# A nanobody at the surface of peroxiredoxin 2

The starting design is a 118-residue nanobody that lies across an aromatic patch of peroxiredoxin 2, a peroxide-reducing enzyme, here from a protostome. Every structure and outcome below is a prediction, and none rests on a binding measurement.

Target sequence: MPQLQKPAPAFAGTAVVNGVFKDIKLSDYKGKYLVLFFYPLDFTFVCPTEIIAFSESAAEFRKINCEVIGCSTDSQFTHLAWINTPRKQGGLGSMDIPLLADKSMKVARDYGVLDEETGIPFRGLFIIDDKQNLRQITVNDLPVGRSVEETLRLVQAFQYTDKYGEVCPANWKPGQKTMVADPTKSKEYFETTS

Starting nanobody: EVQLVESGGGLVQPGGSLRLSCTASGMKGKIIMMGWYRQAPGNQRELAATIFSKGDINYADSVKGRFTISRDKNTVYLQMNSLKPEDTAVYYCHLLSRPKGGKVSMYWGQGTQVTVSS

Co-folded model of the target and the binder:
Amino acid sequence: MPQLQKPAPAFAGTAVVNGVFKDIKLSDYKGKYLVLFFYPLDFTFVCPTEIIAFSESAAEFRKINCEVIGCSTDSQFTHLAWINTPRKQGGLGSMDIPLLADKSMKVARDYGVLDEETGIPFRGLFIIDDKQNLRQITVNDLPVGRSVEETLRLVQAFQYTDKYGEVCPANWKPGQKTMVADPTKSKEYFETTS
Amino acid sequence: EVQLVESGGGLVQPGGSLRLSCTASGMKGKIIMMGWYRQAPGNQRELAATIFSKGDINYADSVKGRFTISRDKNTVYLQMNSLKPEDTAVYYCHLLSRPKGGKVSMYWGQGTQVTVSS
């Protein structure tokens, strides 16, 4: 499992971007926040709802200088075929986010979400900041998808603390008050030791 | 072992026609999609036409109205009409299948050359 506050594991591979193959890599996203999420399998009935939800929110992420990438251990050809399949027949339809192909399983393994026995990833979601450090990890077991709204909230909270140095309390949403670090405790300590 | 055997390529004049065929054998699992990708020298392999097991068809914009894909069991056909010099490429049969409870398996033929020139 990669470590928070450290550089995110690098990745490079072929993605399907706007219906065409394009090579992408982590360093392409310097200066932007990045949400990288893993899903188990192409051509299943359960996975599309989550992927579609993130795709439909891609513009909302871009408004806060954040990109979103979906990833599975299926090939780019499988990704393209799934995108070209109508939703009524179990397909994704068109996508507004890249789908990264991790056919070698290296990316899922480096991010600590690969089930080695099956060769599929658990539902890991990783928030990577504009300096490419890992700030947040969610990992769900296979039957439960992740929340787009919570992901947006977390990105905004980290961006706020990056800018102002304040702490976002529990259930914080954009526009709510934050806390300033308390320097008084360090002064109390020096008073008691002198 | 899964094998894809292509036929029907060759040399043809502009405006001519060719019919490609590809037969899949040795499969384990259900066919999701069969079709054709093509690759011209110096280019990436690109989709030409695909047909899904449930009947949906996709064509590259560059071939719409000129190419017709069809499938009979484990054989896929590509009727190529009104051929242009820019259709010159190696055409690869492509198969996606799903074995029980697993990732989609992907297969390629060896390729058949199509050359359109006067």

Residues are numbered sequentially along each chain, without an antibody numbering scheme. The nanobody's framework residues Tyr37, Leu47 and Trp108 cover a patch formed by target Phe21, Phe77 and Leu80. Its Ile32 (CDR1), Phe52 (CDR2), Arg98 and Val104 (both CDR3) gather around target Phe43, while Asp56 and Asn58 in CDR2 reach target Asn84, Pro86 and Gln89.

Mutations are always in the nanobody, and each candidate is compared with the working design, the best so far. They come in pairs, so an outcome belongs to both together.

## CDR2 and the target's aromatic patch

The first candidate, F52G with R98Y, is predicted to be severely damaging. Phe52 rests against target Phe43 and Ala81, and Arg98 both touches Phe43 and hydrogen-bonds to its backbone. The candidate has no reliable placement, perhaps because two supports of that ring change at once.

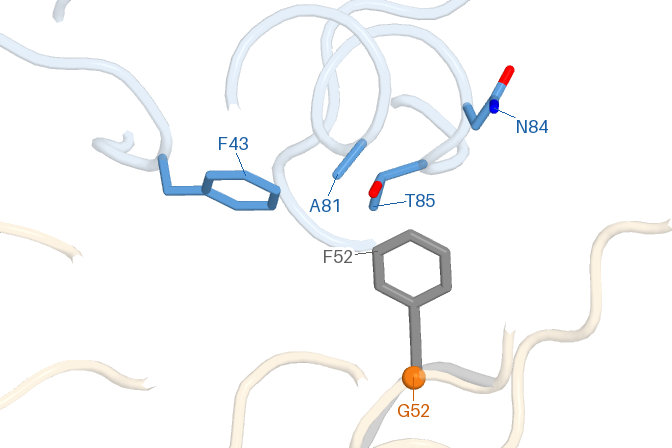
F52G overlaid on the earlier pose near target Phe43 and Ala81, with the old side chain gray, the new one orange and target residues blue. Throughout, dashed lines are the polar contacts of just the one model drawn; some don't hold up in repeat predictions, and the text doesn't count them.

Pairing F52H with H94Y is predicted to be advantageous. His52 gives up target Phe43 and Ala81 for Thr85 and Gln89, hydrogen-bonding to the latter. In CDR3, His94 only grazes target Phe77, whereas the longer Tyr94 lies against it and bonds to its backbone. Both rings plausibly suit sites that mix nonpolar surface with polar partners. The nanobody's Met33 also gains contact with target Ala81, and its Lys54 with Gln89. This becomes the working design.

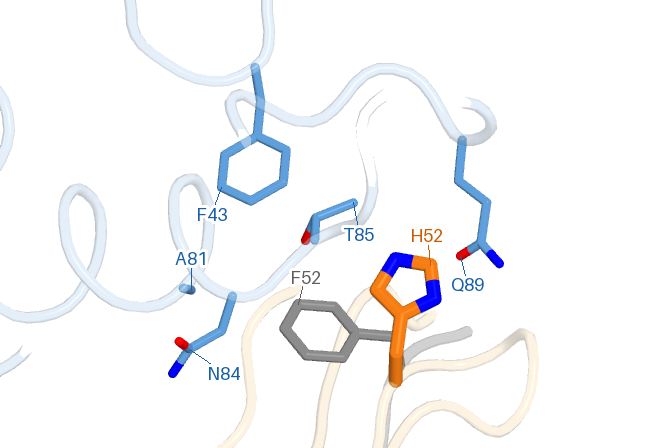
F52H among target Phe43, Ala81, Thr85 and Gln89.

## CDR3 beside target Asp74 and Phe43

G101P plus K103E is predicted to be highly damaging, leaving no dependable pose. Gly101 has no lasting target contact, but in the working design Lys103 leans on target Leu41 and forms a salt bridge with Asp74. Glutamate would likely repel that aspartate, and proline may constrain the loop.

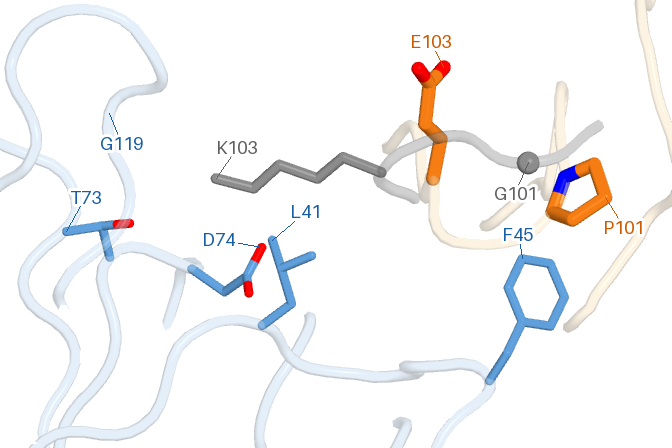
K103E and G101P overlaid on the earlier pose near target Leu41, Phe45 and Asp74.

Severe damage is predicted for R98L with V104I. Both original residues touch target Phe43, and the candidate cannot be placed with confidence. Leucine's side chain cannot replace arginine's hydrogen bond to the backbone, and isoleucine may crowd the ring.

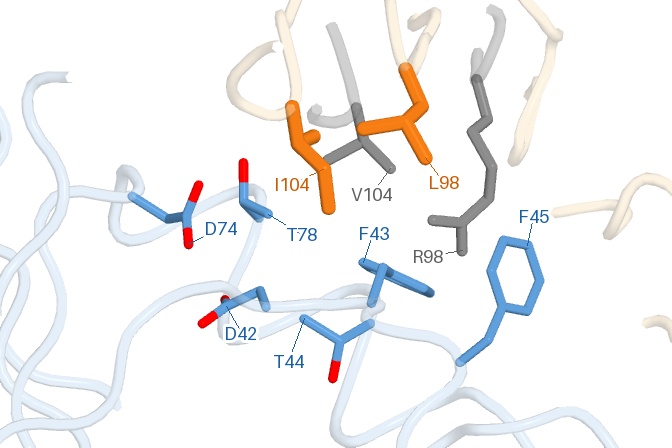
V104I and R98L near target Phe43, Phe45 and Thr78.

Combining M33Y and K103D is predicted to be very damaging, with no settled pose. Tyrosine may be too bulky where Met33 meets target Ala81, and aspartate turns Lys103's attraction to target Asp74 into a likely repulsion.

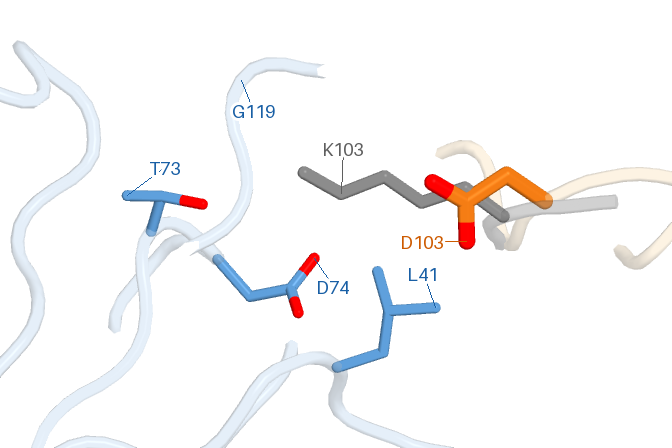
K103D overlaid on the earlier pose beside target Leu41 and Asp74.

## Along the target helix to Pro86

The next candidate, M33Q with Y94H, is predicted to be strongly damaging and has no trustworthy pose. Glutamine brings a polar amide to the methyl group of target Ala81. Restoring His94 probably sacrifices tyrosine's hold on target Phe77 and its backbone.

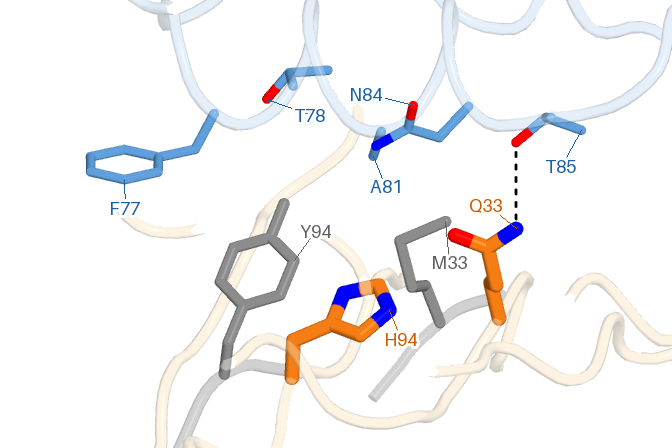
M33Q and Y94H near target Phe77, Thr78 and Ala81.

For M33L with D56Y, the prediction is heavy damage, and the placement is uncertain. Leucine stays hydrophobic beside target Ala81, though it branches where methionine is flexible. Asp56 sits against target Pro86 and hydrogen-bonds to Gln89, an arrangement a large ring may be unable to copy.

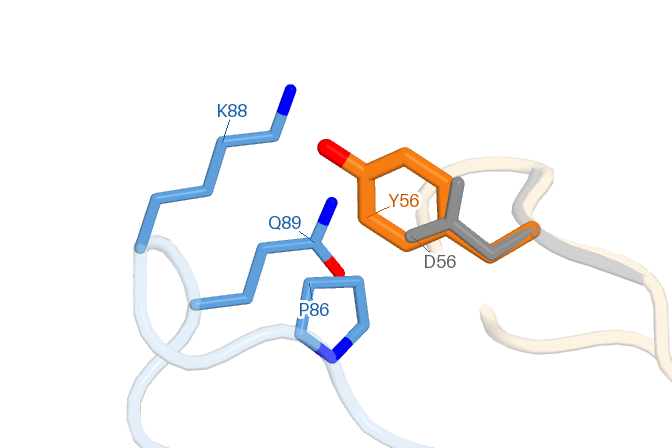
D56Y overlaid on the earlier pose near target Pro86, Lys88 and Gln89.

D56G together with L96Y is predicted to be severely damaging. Glycine removes the side chain that meets target Pro86 and Gln89, while tyrosine adds bulk where Leu96 of CDR3 touches target Phe43. Either could explain why no clear pose emerges.

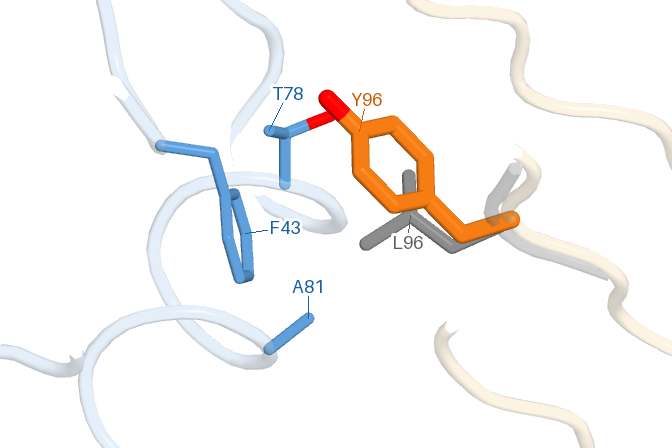
L96Y overlaid on the earlier pose near target Phe43, Thr78 and Ala81.

A candidate with D56L and Y94F is predicted to be highly damaging and lacks a credible pose. Both mutations keep roughly the old shape but remove polar groups: the carboxylate that bonds to target Gln89 and the hydroxyl that reaches the backbone of target Phe77. Shape alone seems insufficient at one or both sites.

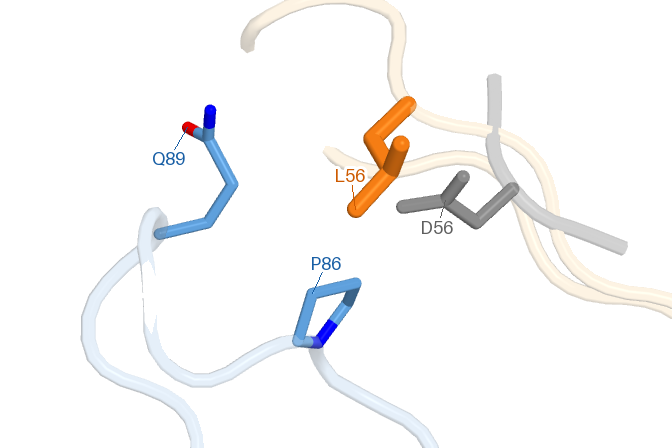
D56L beside target Pro86 and Gln89.

T50H with D56H is predicted to do severe damage. Thr50 only brushes target Asn84, and Asp56 meets target Pro86 and Gln89. Two added rings may overcrowd CDR2, but the pose is too uncertain to tell.

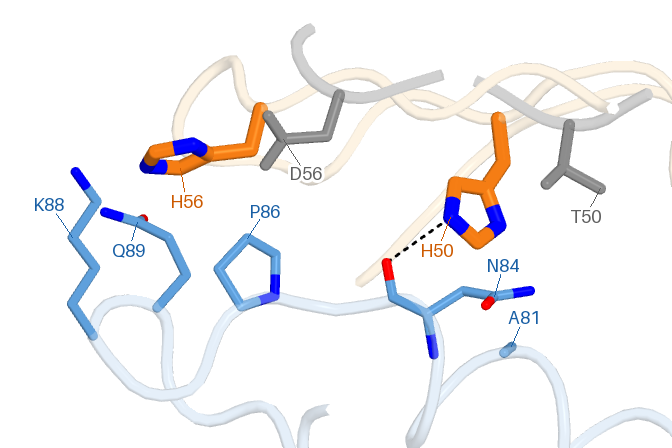
D56H and T50H near target Asn84, Pro86 and Gln89.

## The loops around target Phe43 and Gln89

The pair R98K and V104L is predicted to be very damaging, yielding no reliable pose. Lysine keeps the charge but lacks the flat guanidinium group of Arg98, which may matter for bonding to the backbone of target Phe43. Leucine also reshapes Val104's contact with that ring.

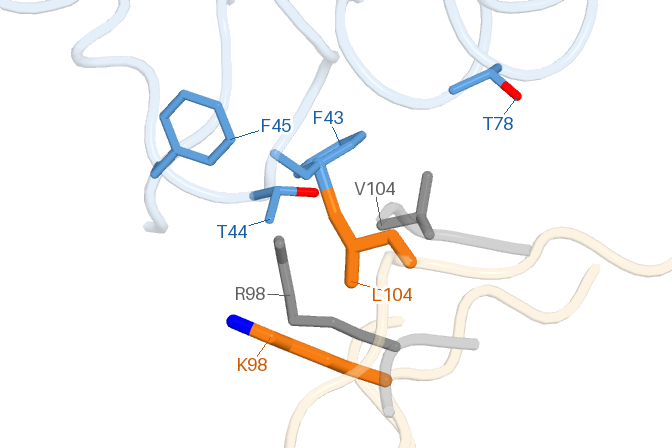
V104L and R98K near target Phe43, Phe45 and Thr78.

R98I with G101H is predicted to be damaging, though not drastically. Ile98 loses the backbone hydrogen bond and only skims target Phe43, while His101, like the glycine, makes no consistent contact. The loosened grip on Phe43 is the likelier cause.

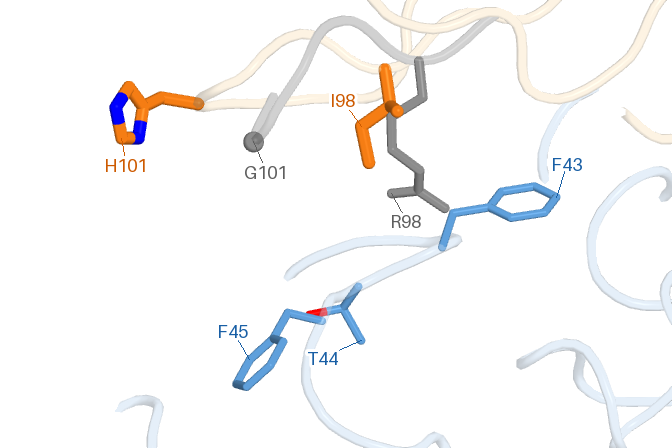
R98I and G101H near target Phe43, Thr44 and Phe45.

Introducing D56E and L96S is predicted to be strongly damaging, with no well-defined pose. Glutamate keeps Asp56's charge but lengthens its reach near target Pro86 and Gln89. Serine takes away the hydrophobic surface that Leu96 offers target Phe43.

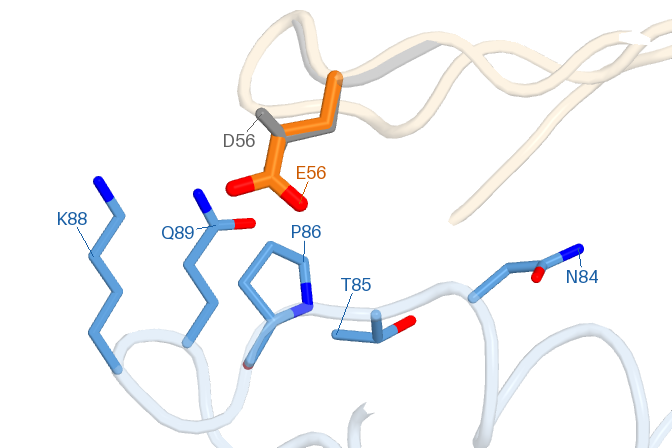
D56E overlaid on the earlier pose near target Pro86, Lys88 and Gln89.

## Target Thr73, Asp74 and the CDR2 edge

K54G with K103R is predicted to be advantageous. Arg103 keeps lysine's contact with target Leu41 and salt bridge to Asp74, and adds a hydrogen bond to Thr73, as its broader charged group allows. Gly54 retains little of Lys54's contact with target Gln89. Elsewhere, Asp56 loses its bond to Gln89 and Met106 leaves target Ser75. The arginine may outweigh these losses, or glycine may ease the CDR2 turn. Both mutations join the working design.

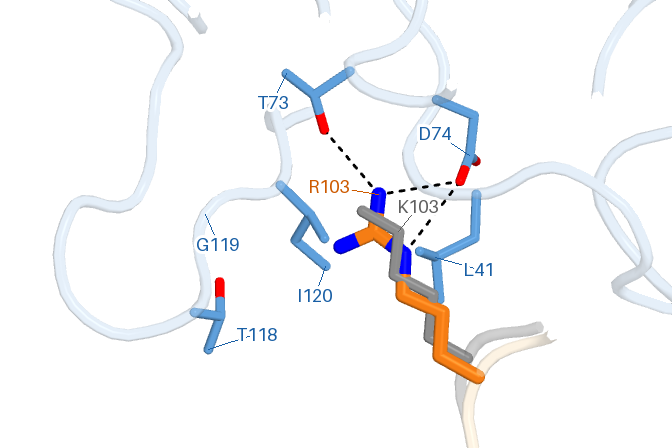
K103R among target Leu41, Thr73 and Asp74.

Major damage is predicted for M33N with R103H. Asn33 makes only glancing contact with target Ala81 and Thr85. His103, shorter and mostly uncharged, still touches target Leu41 but loses the links to Thr73 and Asp74. Tyr94 also loses its bond to the backbone of target Phe77, and Asp56's renewed bond to target Gln89 evidently does not compensate.

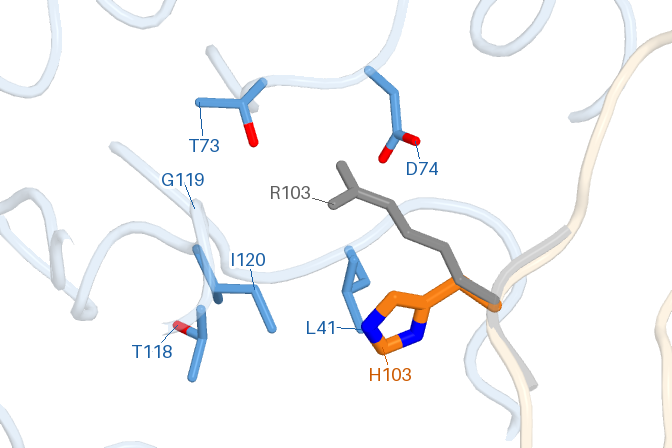
R103H near target Leu41, Thr73 and Asp74.

H52R plus Y94I is predicted to be severely damaging, and the pose becomes unreliable. Arginine may be too long for His52's place against target Thr85 and Gln89, and isoleucine has no hydroxyl to bond with the backbone of target Phe77.

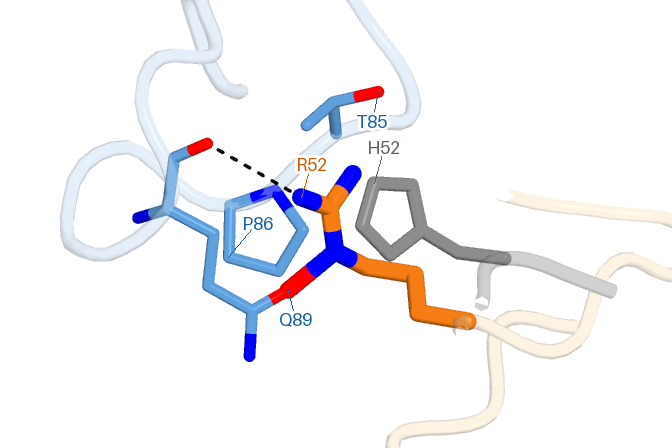
H52R beside target Thr85, Pro86 and Gln89.

## The margins of the Phe43 patch

I32Q with D56Q is predicted to be highly damaging. Gln56 stays against target Pro86, as aspartate does, but Gln32 gives up Ile32's contact with target Phe43. That points to the lost hydrophobic contact, although the missing charge at position 56 could contribute.

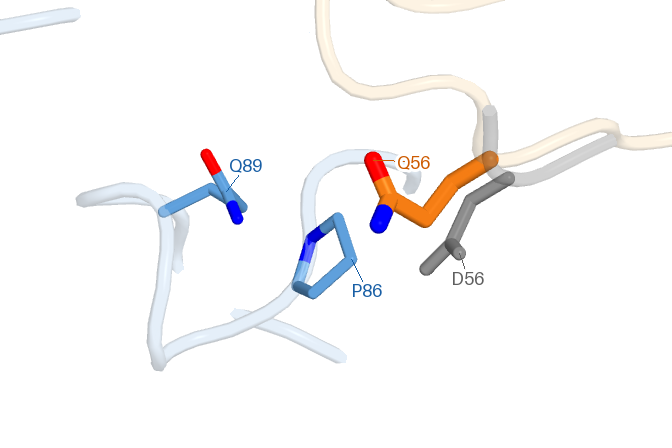
D56Q beside target Pro86 and Gln89.

G102D with M106E is predicted to be advantageous. Where Gly102 has no stable contact, Asp102 rests against target Phe45. Glu106 trades methionine's contact with target Phe77 for hydrogen bonds to Ser75 and Thr78, whose hydroxyls are natural partners for a carboxylate. Nearby, Arg98 shifts its packing from target Phe43 to Phe45, and Arg103 loses its links to target Thr73 and Asp74. The new contacts appear to outweigh these losses, and both mutations are kept.

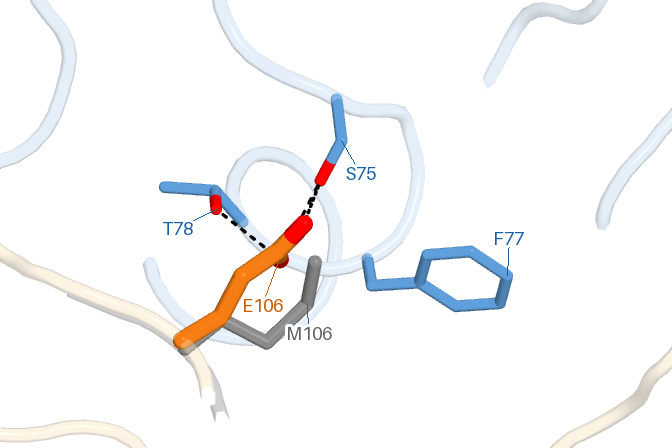
M106E beside target Ser75, Phe77 and Thr78.

## What this surface asks of a binder

The best design overall carries F52H, K54G, H94Y, G102D, K103R and M106E. It is predicted to be far better than the start, with a confidently modelled interface.

Final nanobody: EVQLVESGGGLVQPGGSLRLSCTASGMKGKIIMMGWYRQAPGNQRELAATIHSGGDINYADSVKGRFTISRDKNTVYLQMNSLKPEDTAVYYCYLLSRPKGDRVSEYWGQGTQVTVSS

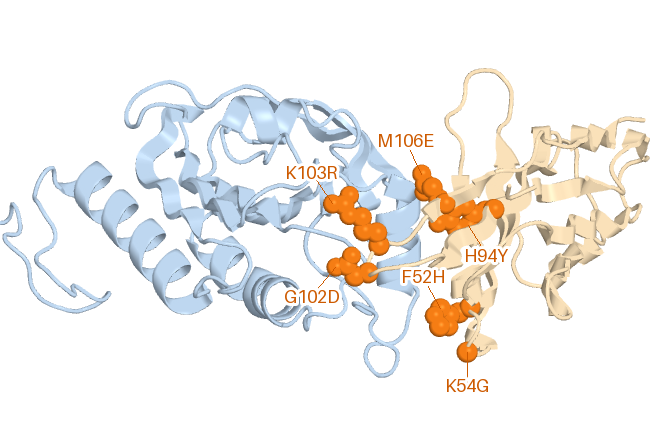
The final complex, with the target pale blue, the nanobody pale orange and side chains that differ from the start as orange spheres.

The predictions favor hydrophobic cover for two target rings. The nanobody's Ile32, Leu96 and Val104 surround Phe43, with Arg98 bonding to its backbone. Its Tyr37, Arg45, Tyr94 and Trp108 enclose Phe77, while Leu47 and Met33 meet the neighboring target Leu80 and Ala81.

Around that core, they favor polar side chains of suitable reach: His52 at target Thr85 and Gln89, Asp56 at Pro86, Asp102 at Phe45, and Glu106 at Ser75 and Thr78. Arginine suits nanobody position 103, where it ends up against target Leu41 and bonded to the backbone of Thr118, so the Asp74 salt bridge appears dispensable.

The predictions argue against an acid at nanobody position 103, polar replacements for Ile32 or Leu96, and larger side chains at 96 or 104. Every candidate that replaces Met33, Asp56, Tyr94 or Arg98 fares worse, even with similar chemistry. Each also carries a second mutation, so these are positions to treat cautiously, with their individual importance still uncertain.